Researcher: The target is a 3-hydroxyacyl-CoA dehydrogenase from Ruania, possibly just one domain of it. What is the site like?

Modeller: It is a largely nonpolar sheet surface with some charged residues, beside a helix and loop. All structures and binding outcomes here are computed, not measured.

Researcher: The target sequence is: MSVLTAPAAPAPLKPVRPDPGSGWDPVAFTAAAGSYHTGDDDLPVRPQLVWSNGRLRELPDPQTWAGTVVRACVEALHGTRATAQLHRWLDPEVFTALHRRATLAARIRRGPPRGRAVRIRRVRPCRVAPGIWEAAVVLVDGRRVRAAAVRIEEHRGHWRATAVQIA

The starting design, an 85-residue minibinder with three helices, is: SSSSIREELRELLEVLQALMKVARRMSRRSKGGSRPWRMMRRNVRLLREQVEDLLSKSSSVSSEELQEMLQKLLRKLFRSLDADQ

In silico complex, binder last:
Amino acid sequence: MSVLTAPAAPAPLKPVRPDPGSGWDPVAFTAAAGSYHTGDDDLPVRPQLVWSNGRLRELPDPQTWAGTVVRACVEALHGTRATAQLHRWLDPEVFTALHRRATLAARIRRGPPRGRAVRIRRVRPCRVAPGIWEAAVVLVDGRRVRAAAVRIEEHRGHWRATAVQIA
Amino acid sequence: SSSSIREELRELLEVLQALMKVARRMSRRSKGGSRPWRMMRRNVRLLREQVEDLLSKSSSVSSEELQEMLQKLLRKLFRSLDADQ
């Protein structure tokens, strides 16, 4: 069992490099709105306890994990992360679709991309059922602000993304 | 400066358009029903209209007033992302 499948630790995010050329930065949105944080949007969603494979397991915070998987998917589309790293994180149909898109992107690019920093800025989770969360994700992809949506579900003591939409 | 703030508004417009797109897609495939995503799309659409309006009159508004209006729109965006709890 790899560290990426361990129930207690969220998958690490690659460091996000600031984009000095952007006139707009979601960190600036967050920093400016830091005095405007309202409700529970700044509070971490607590780890989830689940019974799986005859054991009680702790799943990572769904908010953090949703952001992690979206970042990893975007990095895979850039070619800076191997899609194989996502095999256990994605439902098979989601993985197949991502792999096809990443392969096509690599052929069009005809070489390794210059790394574009991918920074997760905001994750708004919504619990839709026990062990099932849906989230909107705002991210910065290089200089461009983008949005994604994800559904994550508990599967055998681990989170898996069962829907990923990246706009 | 006013030109920097206008660029932030254009980028905010792009974010709002992207959020509407993913919310529309998720409203058709959500396991918790479509209402939270439809509500997000509606709220984001209204914010987009306000950003477009502010951009259209941004040259006739002081940079201080423009910054204040931008901050108000950002607070509205964050609240719209919170509405599904």

What does V15A/M40H do to the binder? Val15, in helix 1, rests against target Trp24, Val138 and Val145; Met40, in helix 2, meets target Ala136.

Modeller: The variant scores far below the start, with no reliable placement. Shrinking one hydrophobic side chain and making another polar probably weakens the packing.

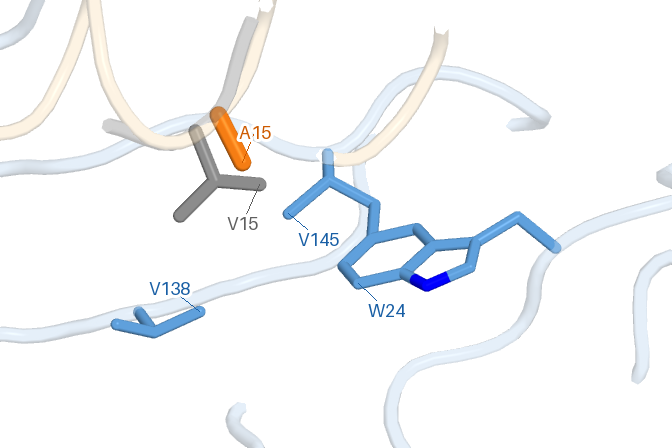
V15A beside target Trp24, Val138 and Val145, with the old side chain gray, the new orange and target residues blue. The close-ups each come from a single predicted structure, whose polar contacts are dashed; the text follows the consensus of the predictions, so the two can differ.

Researcher: And V15A/K31Q? Loop residue Lys31 forms a salt bridge with target Glu153 and a backbone hydrogen bond to Glu134, near the like-charged Arg151.

Modeller: The predicted effect is negative, and the pose is uncertain. Ala15 is common to both variants, but glutamine also cannot keep the salt bridge.

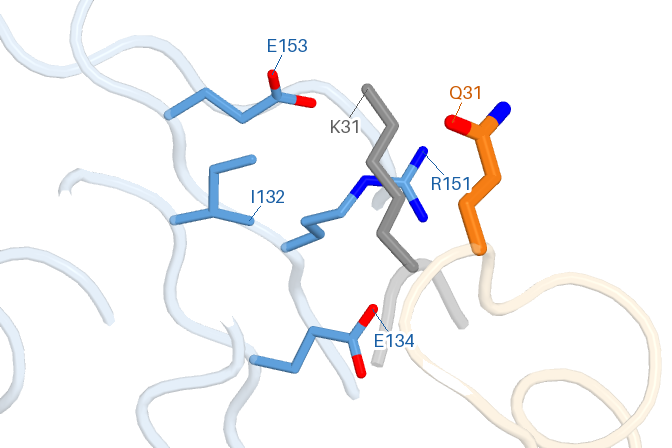
K31Q near target Glu134, Arg151 and Glu153.

Researcher: What about E11V/L12F/E14D in helix 1? Glu11 and Leu12 graze the target's Trp24 loop, and Glu14 brushes its Arg144.

Modeller: This is a much poorer predicted binder, lacking a dependable pose. Such light original contacts don't explain the drop.

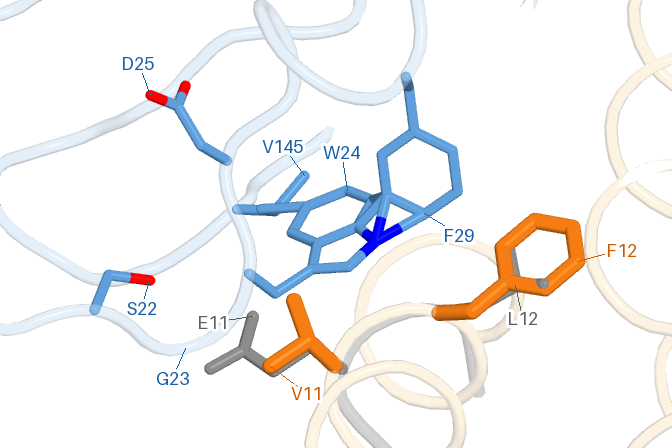
E11V/L12F near target Gly23, Trp24 and Val145.

Researcher: E11R/R75M reverses the charge at Glu11 and replaces Arg75, in helix 3, which has no lasting target contact.

Modeller: It scores below the start. The binder docks differently, with Arg11 against target Arg101 and Ala167, and Met75 on target Val145. The neighboring positive charges may be a liability.

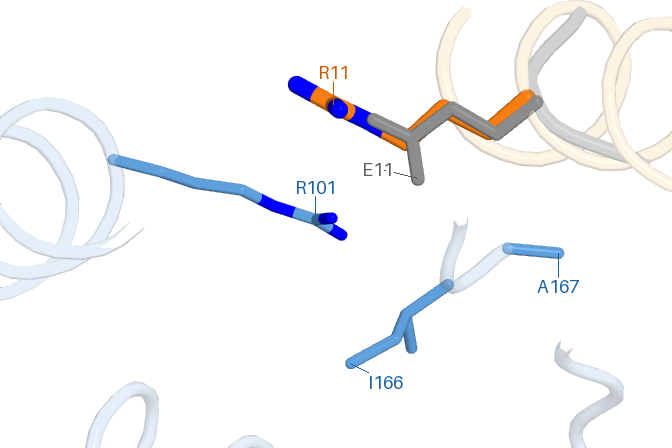
E11R near target Arg101, Ile166 and Ala167.

Researcher: How does V15I/F78H/D84N fare? Besides Val15, it alters Phe78, which lies on target Phe29 and Arg122, and Asp84, which skims target Cys126.

Modeller: The predicted effect is about neutral. Ile15 holds target Val138 and Val145 but not Trp24, His78 only grazes target Pro26, and Asn84 is free. Binder Met40 replaces Leu81 against target Arg124, perhaps compensating.

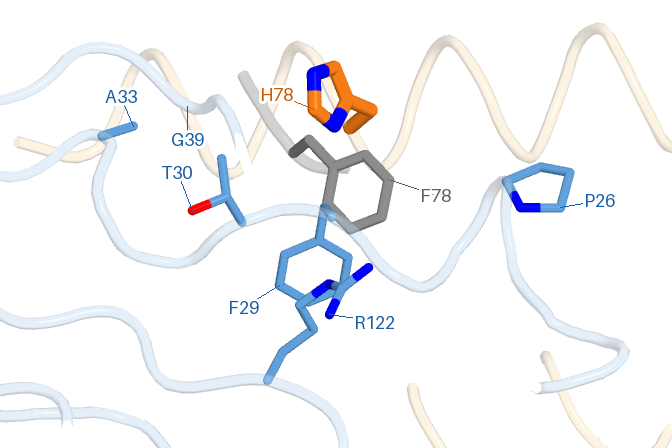
F78H near target Pro26, Phe29 and Arg122.

Researcher: And E8Q/D82E? Glu8 brushes target Gly23, while Asp82 has a salt bridge to target Arg124.

Modeller: It scores level with the start, which remains the current lead. Gln8 makes no lasting contact, and Glu82 trades the salt bridge for a backbone hydrogen bond to that arginine, so the ion pair looks dispensable.

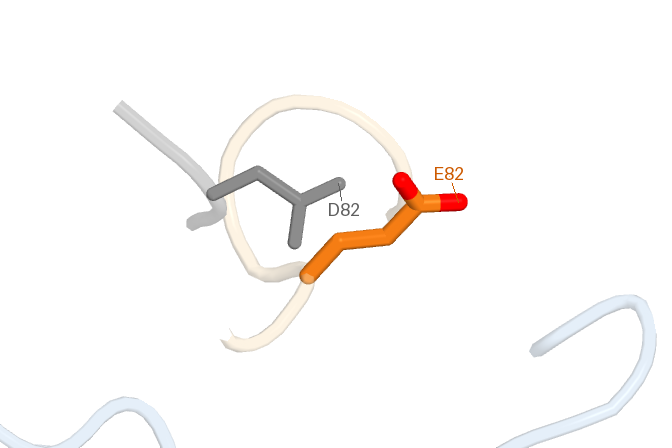
D82E, with no target residue close enough to draw.

Researcher: E14Q/L55Y/D84A removes the lightly touching Glu14 and Asp84, and replaces Leu55, in helix 2, which sits clear of the target.

Modeller: This is a better predicted binder and becomes the current lead, carrying all three swaps forward. None of the new residues steadily touches the target, so contacts don't explain the gain.

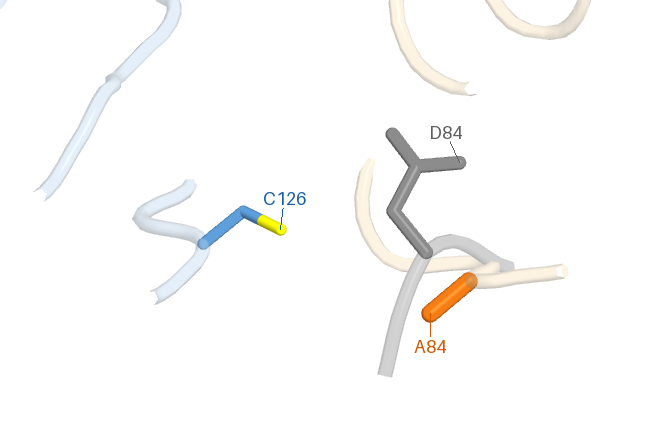
D84A near target Cys126.

Researcher: What happens with R25G/D82A? In the current lead, Arg25 leans on target Gln165, and Asp82 only skims target Arg124 and Pro125.

Modeller: The modelled interface deteriorates sharply. The binder adopts another pose, with Gly25 out of contact and Ala82 grazing target Ala149 and Gln165. Glycine removes Arg25's packing and may loosen helix 1.

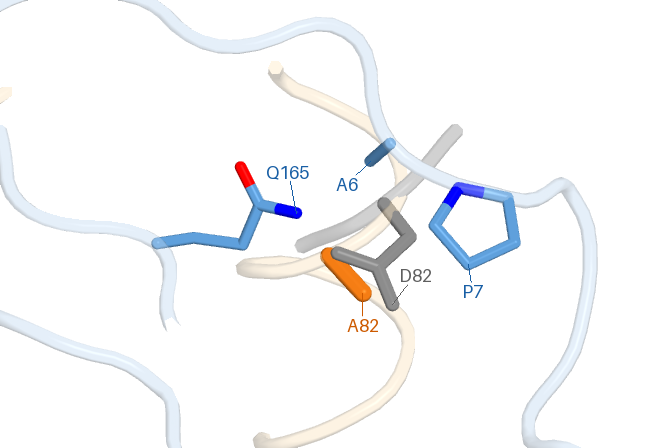
D82A near target Ala6, Pro7 and Gln165.

Researcher: And E11I/R29A? Glu11 grazes target Trp24, and Arg29 makes a backbone hydrogen bond to target Arg151.

Modeller: The pair is computed to be unfavorable. Ile11 settles against target Trp24 and Val145 and Ala29 keeps the hydrogen bond, but binder Leu74 leaves target Phe29. Added hydrophobic contact evidently guarantees nothing.

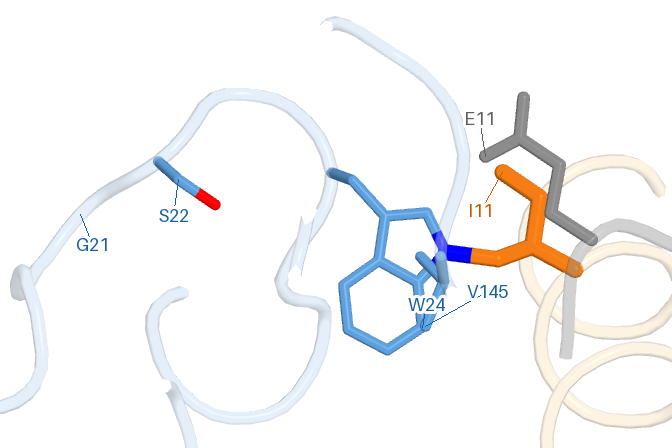
E11I near target Trp24 and Val145.

Researcher: E11K/L12I changes two neighbors that both brush target Trp24. What follows?

Modeller: It scores far below the current lead and has no trustworthy pose. Charge reversal could matter, as could isoleucine's weaker helix preference.

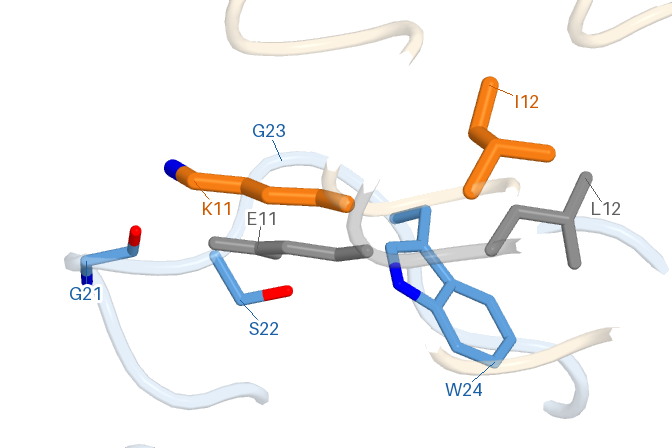
E11K/L12I near target Ser22, Gly23 and Trp24.

Researcher: What about W37M/R75K? Trp37, in helix 2, hydrogen-bonds to target Glu134 and covers Ala135, Ala136 and Ala149. Arg75 has no regular partner.

Modeller: The predicted effect is strongly negative, leaving the placement unresolved. Methionine lacks both the broad ring and its hydrogen-bond donor, making it the likelier cause than the conservative lysine.

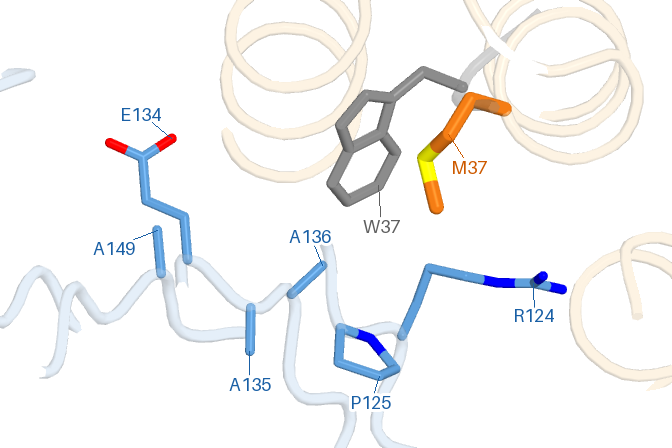
W37M near target Glu134, Ala136 and Ala149.

Researcher: And K31P/G32E/D82E? Lys31 engages target Glu134, Arg151 and Glu153, Gly32 skims target Val128 and Glu134, and Asp82 brushes target Arg124.

Modeller: That makes a far poorer predicted binder, without a settled pose. Glu82 is tolerated in E8Q/D82E, so suspicion falls on the loop: proline restricts the backbone, and Glu32 brings negative charge toward target Glu134.

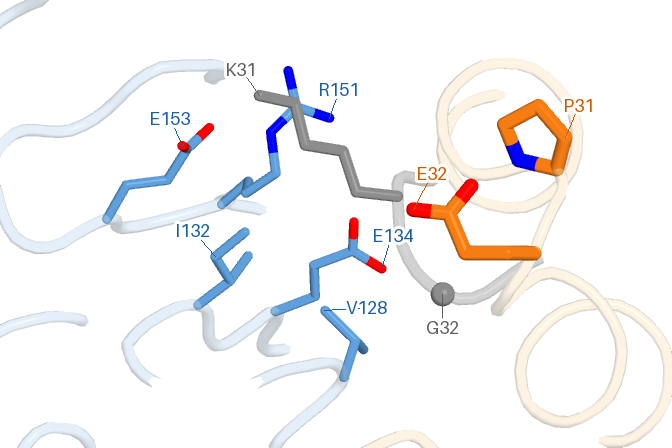
K31P/G32E near target Val128, Glu134 and Glu153.

Researcher: How about E11M/V15L/L74Y? Glu11 and Val15 adjoin target Trp24, and Leu74, in helix 3, rests on target Phe29.

Modeller: The combination is computed to be highly unfavorable, and no pose is convincing. Position 15 may prefer the beta-branched shape of valine or isoleucine, though the other swaps cloud that inference.

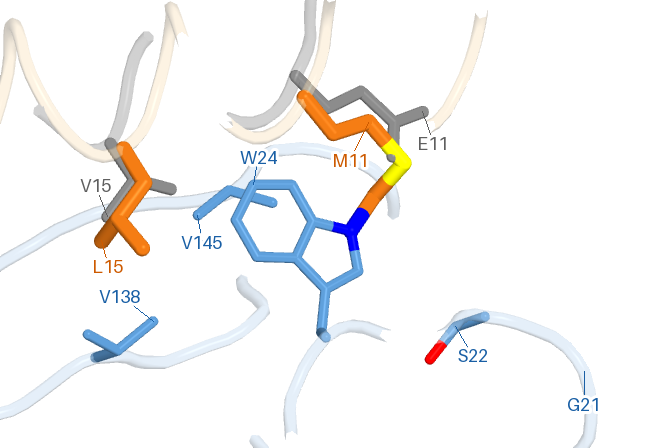
E11M/V15L near target Trp24, Val138 and Val145.

Researcher: E11K/F78L pairs the charge reversal with a swap at Phe78, which in the current lead contacts target Pro26, Arg122 and Arg124.

Modeller: It scores far below the current lead, with an uncertain pose. Losing the ring may hurt, but Lys11 accompanies a similar drop in E11K/L12I, so leucine need not be responsible.

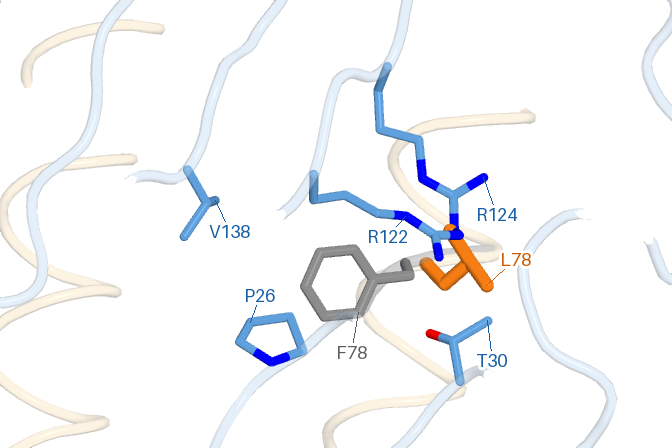
F78L near target Pro26, Arg122 and Arg124.

Researcher: What of E11P/A18V? Glu11 grazes target Trp24, and Ala18 sits against target Ala147.

Modeller: The predicted effect is severely negative, and the binder cannot be placed reliably. Proline probably disrupts helix 1, while valine may crowd its close approach to the sheet.

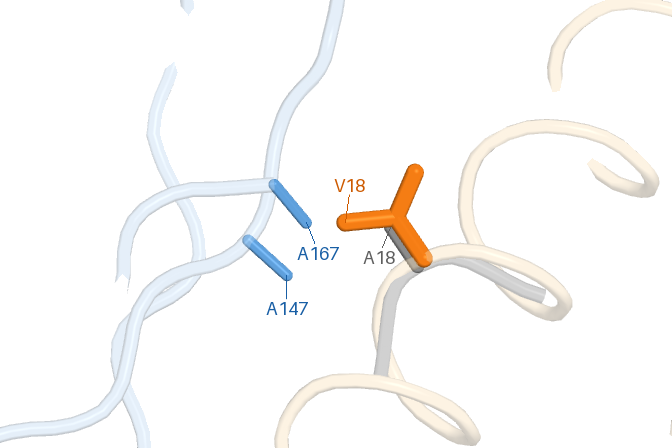
A18V near target Ala147 and Ala167.

Researcher: And R25L/Q67F? Arg25 lies against target Gln165, and Gln67, in helix 3, skims target Phe29.

Modeller: The modelled interface deteriorates greatly. Leu25 still meets target Gln165 and Phe67 brushes target Thr30, but the pose shifts, parting binder Lys31 from target Glu153 and binder Trp37 from target Ala149. As with R25G/D82A, losing the arginine may unsettle the docking.

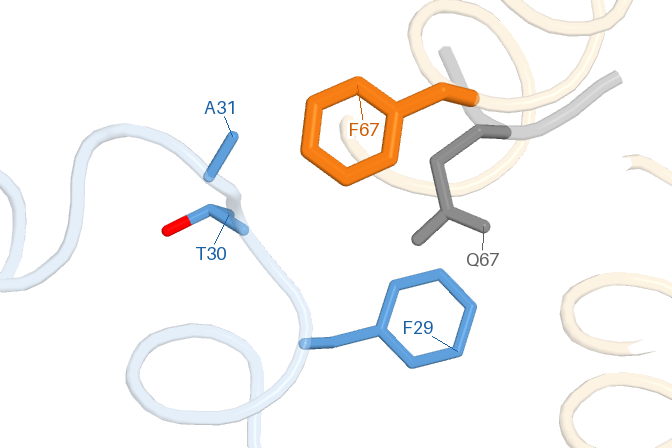
Q67F near target Phe29, Thr30 and Ala31.

Researcher: What does E8Q/A18G do? Glu8 now rests on target Gly23, and Ala18 on target Ala147.

Modeller: It scores above the current lead and replaces it, keeping both swaps. Gln8 meets target Asp25, Gly18 lightly touches target Ala147 and Ala167, and binder Arg25 gains a hydrogen bond to target Gln165. Glycine may let the helix sit closer, and glutamine avoids repelling the aspartate, but neither is isolated.

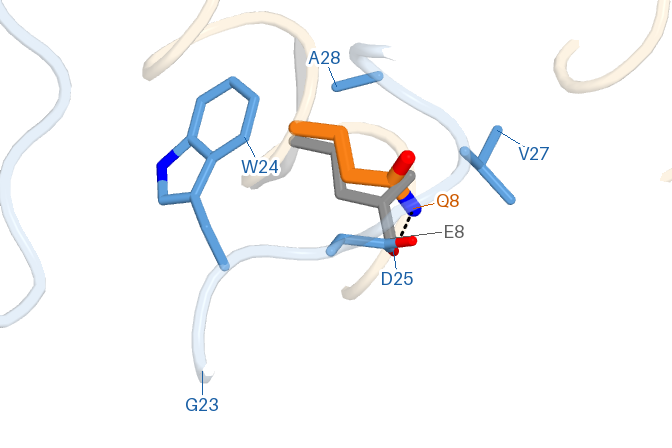
E8Q near target Gly23, Trp24 and Asp25.

Researcher: And V44S/L77Y? Neither Val44, in helix 2, nor Leu77, in helix 3, has a lasting target contact.

Modeller: The modelled interface improves, and this becomes the current lead. Both new residues stay off the target, suggesting an indirect effect through helix packing. Binder Glu11 reaches target Val145, and binder Met26 reaches target Ala163 and Gln165, although binder Arg25, Arg29 and Lys31 lose hydrogen bonds to the target.

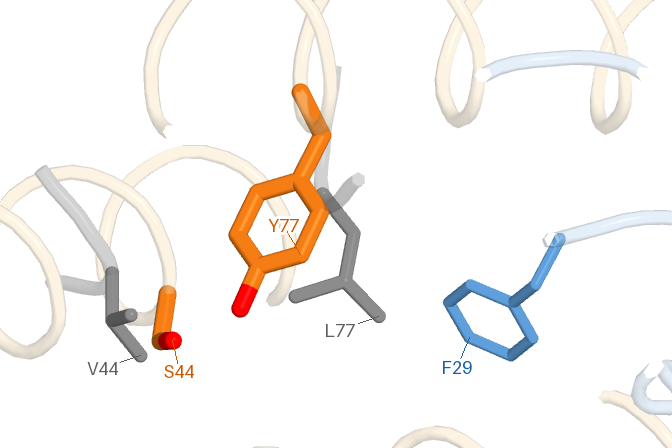
V44S/L77Y with target Phe29.

Researcher: Which design is best overall?

Modeller: The one carrying E8Q/E14Q/A18G/V44S/L55Y/L77Y/D84A. It is a far better predicted binder than the start, with a confidently modelled interface.

Its sequence is: SSSSIREQLRELLQVLQGLMKVARRMSRRSKGGSRPWRMMRRNSRLLREQVEDLYSKSSSVSSEELQEMLQKLLRKYFRSLDAAQ

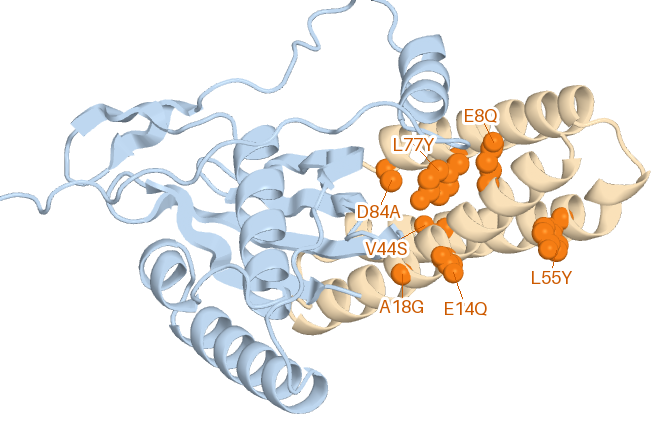
The final complex, with the target pale blue, the binder pale orange and side chains that differ from the start as orange spheres.

Researcher: What does this target want from a binder?

Modeller: The predictions favor a hydrophobic helix face along the sheet. Binder Val15 meets target Trp24, Val138 and Val145; binder Leu19, Val22 and Met26 cover the target's strands around Ala147, Ala149 and Gln165. Position 18 does best very small, and position 25 as arginine. Binder Trp37 supplies a broad ring and a hydrogen bond to target Glu134. In helix 3, Phe78 rests on target Phe29, while Leu81 and an acidic residue at 82 meet target Arg124, though these contacts seem more negotiable.

The predictions argue against alanine or leucine at 15, bulk at 18, proline in helix 1 or the following loop, and replacing Arg25 or Trp37. Every variant that replaces Glu11 scores lower too. Since swaps always come in groups, these preferences are inferences about individual positions.